The target is an HdeA/HdeB family protein from Alphaproteobacteria.

Target sequence: MMLKNSIKSTACAALFVLPTFAVADDSAEQLVQDALPVMHYTCASIAEEADGDEEFVVAVVGKMTALSLYNRQINIEDHAATDEEKAQLREAFIAALSEGCAADKNALLGGVVDNAVKSTLGL

Starting binder: VSEEELSGKKLTLRTKILYLILIKLMEKEGLKEEAKILKEIVEENSLGKALYYVKTLMKDKELIDKAPLVKRHYDFMMDIIKEEN

Backbone model:
Amino acid sequence: MMLKNSIKSTACAALFVLPTFAVADDSAEQLVQDALPVMHYTCASIAEEADGDEEFVVAVVGKMTALSLYNRQINIEDHAATDEEKAQLREAFIAALSEGCAADKNALLGGVVDNAVKSTLGL
Amino acid sequence: VSEEELSGKKLTLRTKILYLILIKLMEKEGLKEEAKILKEIVEENSLGKALYYVKTLMKDKELIDKAPLVKRHYDFMMDIIKEEN
Repeated sequence: MMLKNSIKSTACAALFVLPTFAVADDSAEQLVQDALPVMHYTCASIAEEADGDEEFVVAVVGKMTALSLYNRQINIEDHAATDEEKAQLREAFIAALSEGCAADKNALLGGVVDNAVKSTLGL
Repeated sequence: VSEEELSGKKLTLRTKILYLILIKLMEKEGLKEEAKILKEIVEENSLGKALYYVKTLMKDKELIDKAPLVKRHYDFMMDIIKEEN
């Protein structure tokens, strides 16, 4: 419940604010540097660390999502052009995250996020 | 796909990111010397060497029993590397 609600705010932003430019080495390393400090969280340990801080969870998921989109070279605008399409992607993504964490609370959150990106975009 | 068949292949950006995450998890779970070695191999940009090294590490059950997050990420990244290659 809390993780699902927290994802809506920042996960939506991360999906649609990522730059679509050709990536220089510096941009790639910045995304990695931003995400590396949080890549150790599992679904259970992020919930425990956050201790009700929904903004923290949303920020962590946002960093993981940005890295997954970049690593897969996804321009999210190729997958949703209208506000309705974007809203549908957000809901599917949140549902996939919730399902992945419910299935295995000890899963690495970054892996659950990446699987959610894959399943949401039909990859 | 054997490590010998990957000889000469370079790490793609996607695969390199997966190894950097693995290195961070190794450092977190106390495998600091192993992380240093893997970091050097990733800097050499050799897919075959990196794969050989991590597969060899995963054979050491005592080492991996103390590093469950490393093991989970290894399994995840092997699926992705198979898809790419």

Every structure and binding change described here is a computational prediction, not an experimental observation.

What happens when the binder takes Ile17Leu? It is predicted to bind more weakly. Ile17, in helix 2, rests against the target's Val32, Leu67 and Tyr70, while the leucine version cannot be placed reliably. Isoleucine's branching may suit this greasy patch better.

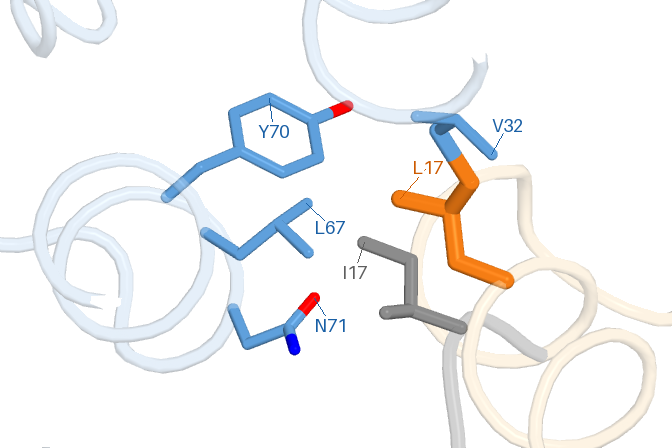
Ile17Leu beside target Val32, Leu67 and Tyr70, with the old side chain gray, the new one orange and target residues blue. Here and below, any dashes link polar atoms that lie close in one sampled model; the text goes by what most predictions agree on, which may be fewer bonds.

What if Ile17Leu comes with Lys24Arg and Arg72Lys? By the model, this design is also less likely to bind than the start. The swaps preserve charge, but no dependable pose emerges, so contacts cannot tell us which matters.

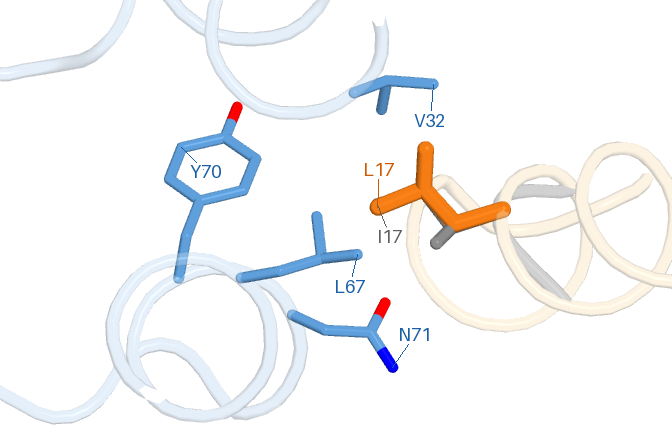
Ile17Leu, overlaid on the earlier pose, near target Val32, Leu67 and Tyr70.

How does Lys24Tyr fare alone? It is predicted to bind far more tightly. Lysine at this helix 2 position touches only target Leu36. Tyrosine lies against target Leu36, Pro37, Met39 and His40, and hydrogen-bonds to His40 and the backbone of Pro37. A broad ring with a polar tip seems well matched to this partly greasy, partly polar surface. This becomes the working design.

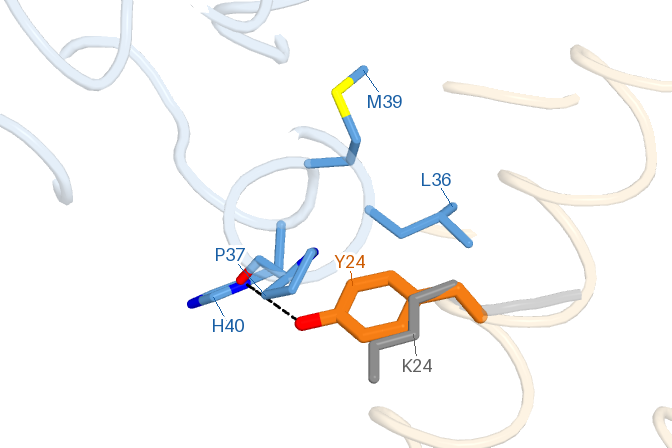
Lys24Tyr among target Leu36, Pro37, Met39 and His40.

What do Leu20Glu, Tyr24Lys and Ile81Val do to it? They make binding far less likely, by the model, and leave the pose uncertain. Losing tyrosine's contacts is a plausible cause, though glutamate also puts charge where binder Leu20 grazed the target's nonpolar Val32 and Leu36. Binder Ile81 had no lasting contact.

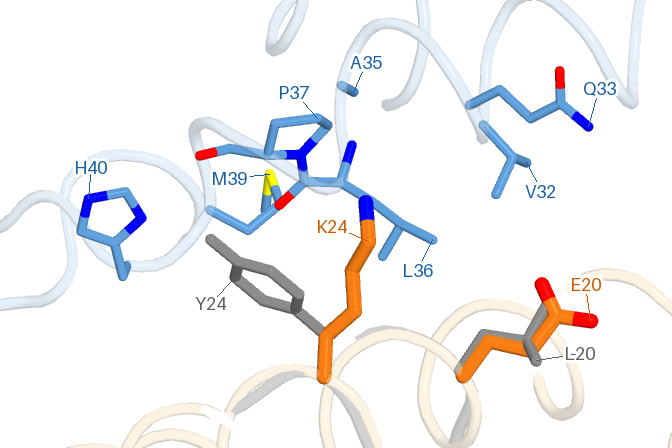
Tyr24Lys and Leu20Glu, overlaid on the earlier pose, near target Val32, Leu36 and His40.

And Arg72Pro, in the binder's helix 6? Predicted binding is much weaker. Arginine forms a salt bridge with target Asp104, hydrogen-bonds to the backbone of target Asn106, and leans on that residue and Leu108. Proline only brushes Leu108 and, lacking a backbone NH, may also disturb the helix.

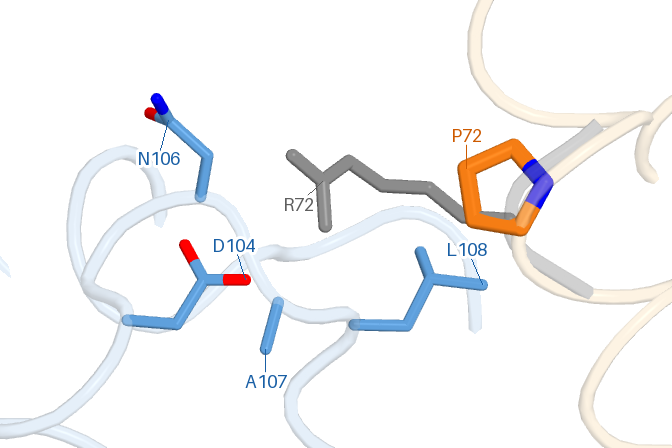
Arg72Pro facing target Asp104, Asn106 and Leu108.

What about Leu20Ile, Arg72Ala and Glu83Lys together? The model makes this design less likely to bind. Binder Ile20 settles against target Leu36, but Ala72 keeps only the contact with target Leu108, and binder Lys83 brings positive charge near target Lys118. Lost polar bonds, repulsion or both could be responsible.

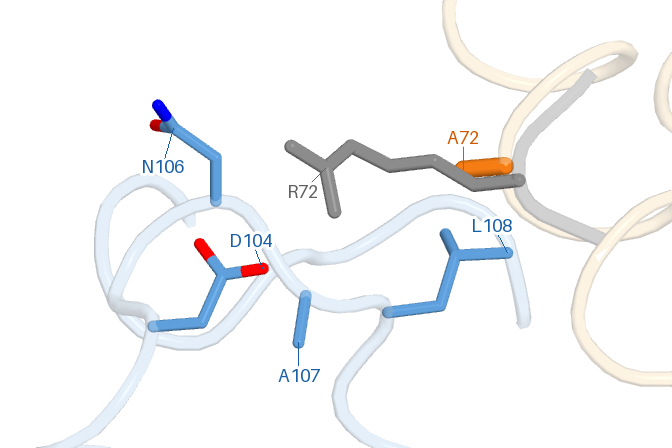
Arg72Ala facing target Asp104, Asn106 and Leu108.

Does His73Trp change anything? The design is about as likely to bind as before, by the model. Tryptophan keeps this helix 6 position's contact with target Leu108 and reaches target Met39 too, but the extra contact brings no evident gain. The working design keeps His73.

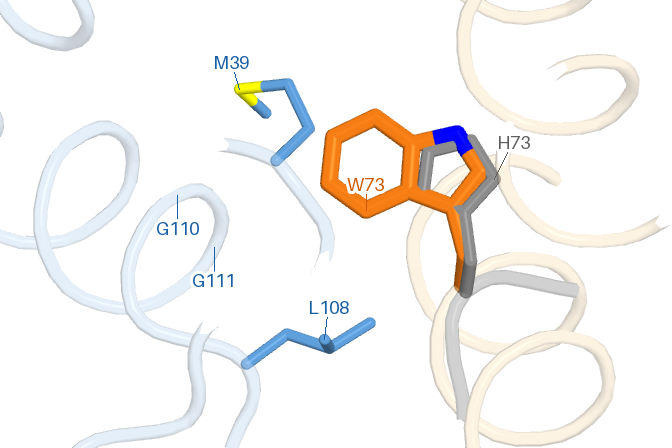
His73Trp near target Met39 and Leu108.

Where do Tyr24Lys, Leu47Asp and Glu83Asp lead? This design is predicted to bind far more weakly, and its placement is unreliable. Binder Leu47, in helix 4, had no consistent target contact, and Glu83 only skimmed target Lys118. Suspicion again falls on losing the tyrosine, although the other swaps may contribute.

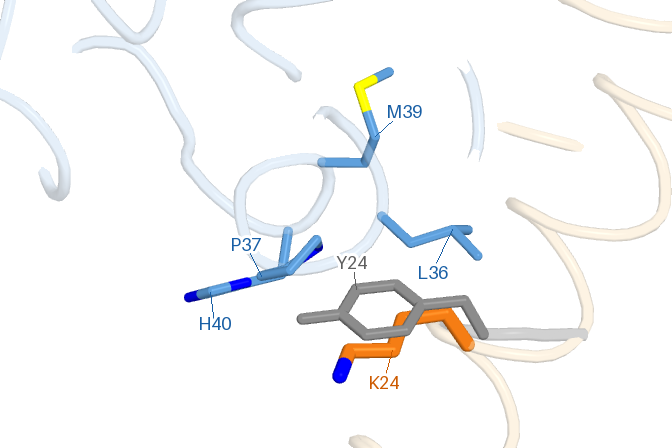
Tyr24Lys beside target Leu36, Pro37, Met39 and His40.

What would you expect from Ile21Phe in helix 2? The prediction is weaker binding. Phenylalanine retains target Leu36 and Met39 and adds Leu67, while binder Arg14 gains a salt bridge to target Asp114. However, binder Ile17 loses Leu67, and binder Tyr24 loses both its packing and its hydrogen bond with target Pro37. The larger ring seems to unseat its neighbours.

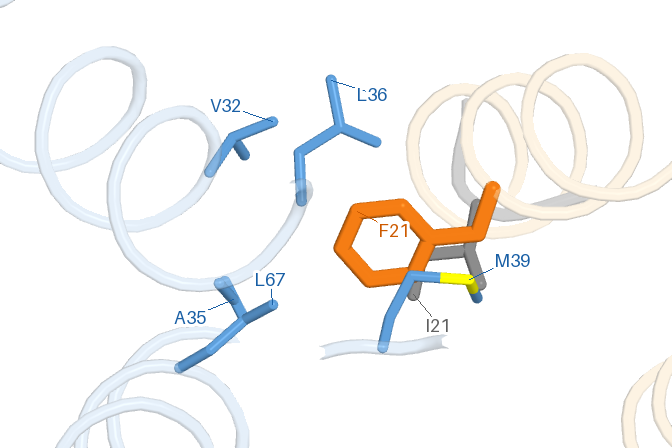
Ile21Phe among target Leu36, Met39 and Leu67.

How does Tyr24Met compare with the working design? It is less likely to bind, by the model. Methionine still covers target Leu36, Met39 and His40, but gives up Pro37 and both hydrogen bonds. Greasy contact apparently supplies only part of what tyrosine offers.

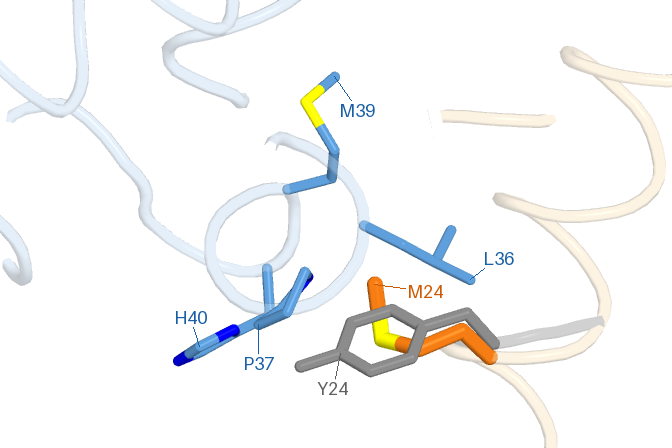
Tyr24Met against target Leu36, Pro37, Met39 and His40.

What does Leu13Trp do, earlier in helix 2? Predicted binding stays about the same, so the swap is not kept. Both side chains rest on target Tyr70, and the larger one finds no additional partner.

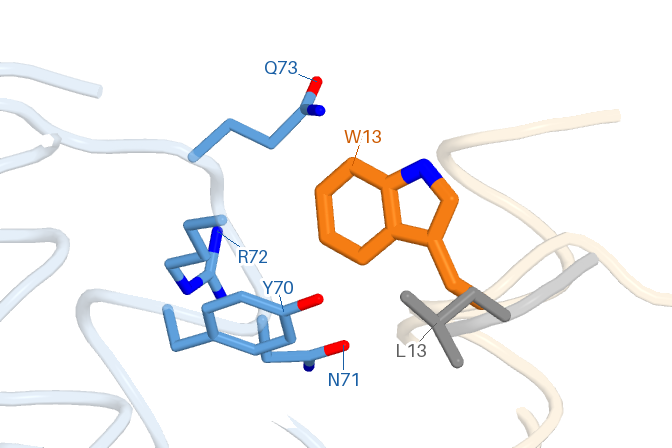
Leu13Trp near target Tyr70 and Asn71.

And Leu13Glu at the same spot? It is predicted to bind more tightly. Glutamate still lies against target Tyr70 and now hydrogen-bonds to it, suggesting that a polar partner matters more here than bulk. Glu13 joins Tyr24 in the working design.

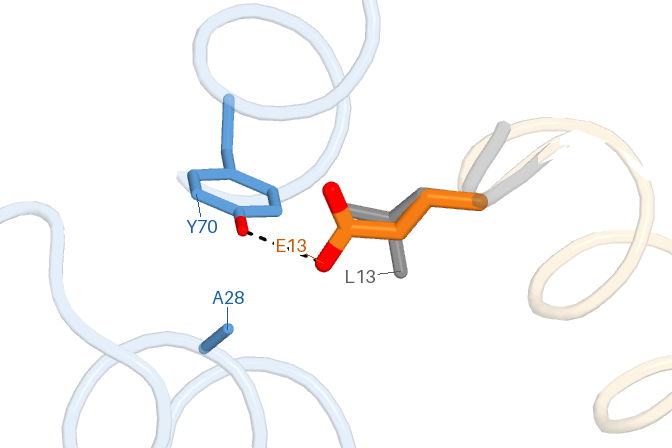
Leu13Glu beside target Ala28 and Tyr70.

What follows from Arg72Gln, Phe76Val and Ile80Glu, all in helix 6? By the model, the design is more likely to bind. Binder Gln72 gives up the salt bridge to target Asp104 but hydrogen-bonds to the target backbone at both Asn106 and Leu108. Val76 loses phenylalanine's contacts with target Gly111 and Asp114. Where binder Ile80 made only glancing contact, Glu80 forms salt bridges with the target's own Arg72 and Lys118, despite the like charge of target Asp114 nearby. Binder Glu83 loses its bridge to that lysine. The new polar bonds may outweigh the losses, but no single swap can take the credit. All three enter the working design.

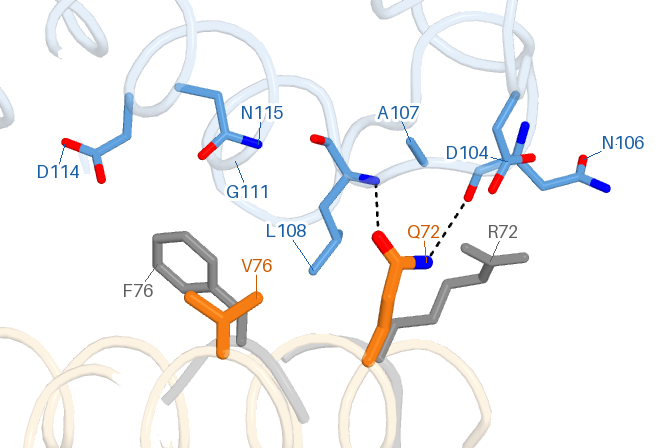
Arg72Gln and Phe76Val near target Asn106, Leu108, Gly111 and Asp114.

How about Arg14Gln, Gln72Phe and Glu80Ile? Binding is predicted to be much weaker. Binder Gln14 gains a hydrogen bond to target Tyr70, but Phe72 cannot make glutamine's bonds to the target backbone, and Ile80 forfeits both salt bridges. Binder Asp79 takes over the bridges to target Arg72 and Lys118, apparently without making up for the combined losses.

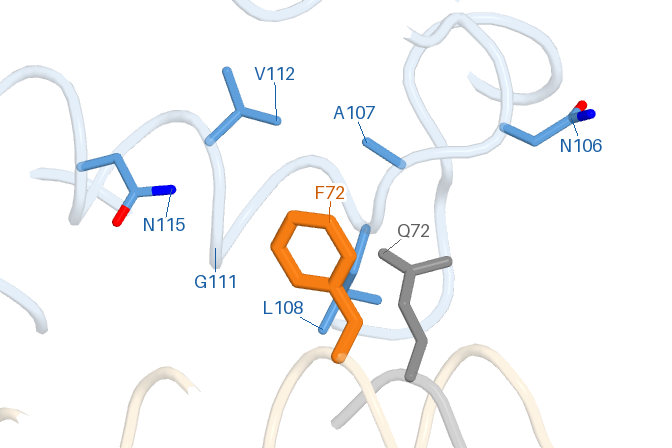
Gln72Phe beside target Ala107, Leu108 and Gly111.

What if the only swap is Glu80Lys? The design is less likely to bind, by the model. Lysine pairs with target Asp114, but surrenders the bridges to target Arg72 and Lys118 and sits near that arginine's positive charge. This mixed patch seems to prefer an acid.

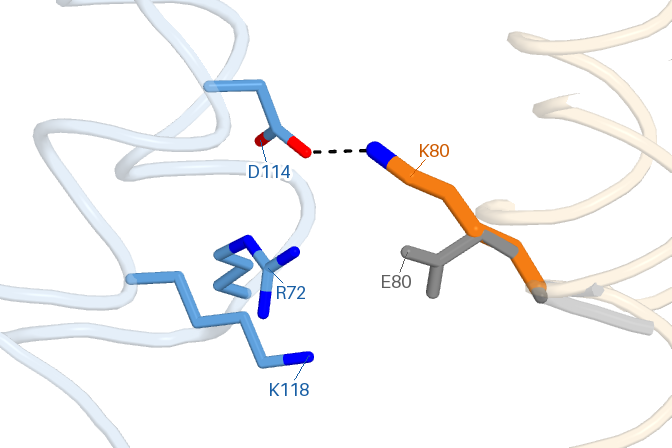
Glu80Lys among target Arg72, Asp114 and Lys118.

What comes of Glu13Met, Arg14Gln and Ile21Leu? Together they are predicted to weaken binding greatly. Binder Met13 loses the hydrogen bond to target Tyr70 and scarcely reaches it, while binder Glu80 loses its bridge to target Lys118. Gln14 still touches target Asn71, and Leu21 target Met39. These contacts only partly explain so large a drop.

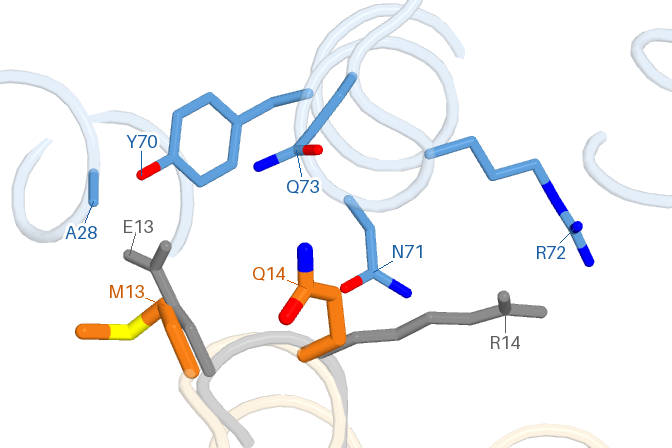
Glu13Met and Arg14Gln near target Tyr70, Asn71 and Arg72.

The best design overall is therefore the working design carrying Leu13Glu, Lys24Tyr, Arg72Gln, Phe76Val and Ile80Glu. Its interface is modelled with confidence, and it is predicted to bind far more tightly than the start.

Final binder: VSEEELSGKKLTERTKILYLILIYLMEKEGLKEEAKILKEIVEENSLGKALYYVKTLMKDKELIDKAPLVKQHYDVMMDEIKEEN

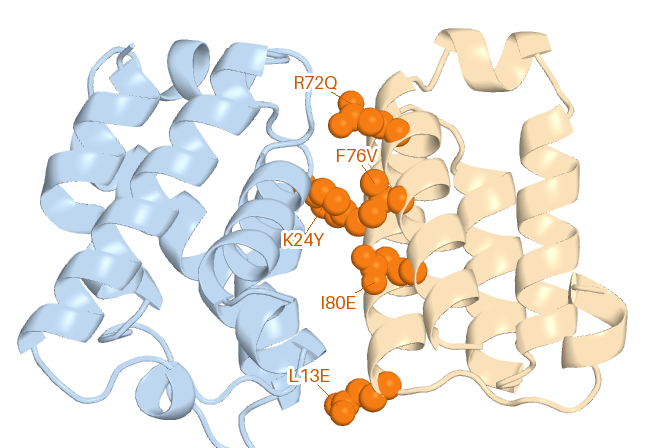
The whole final complex, with the target pale blue, the binder pale orange and side chains that differ from the start as orange spheres.

So what does this target want from a binder? Along helix 2, the predictions most clearly favor tyrosine at 24, which both covers and hydrogen-bonds to the target's stretch from Leu36 to His40. They also favor glutamate at 13 for target Tyr70, and isoleucines at 17 and 21 for the greasy surface of target Val32, Met39 and Leu67. Along helix 6, they favor an acid at 80 for target Arg72 and Lys118 and, less certainly, a side chain such as glutamine at 72 that can bond to the backbone of the target's Asn106 to Leu108 loop. They disfavor leucine at 17, phenylalanine at 21, lysine or methionine at 24, proline at 72 and lysine at 80, and they give no reward for extra bulk at 13 or 73.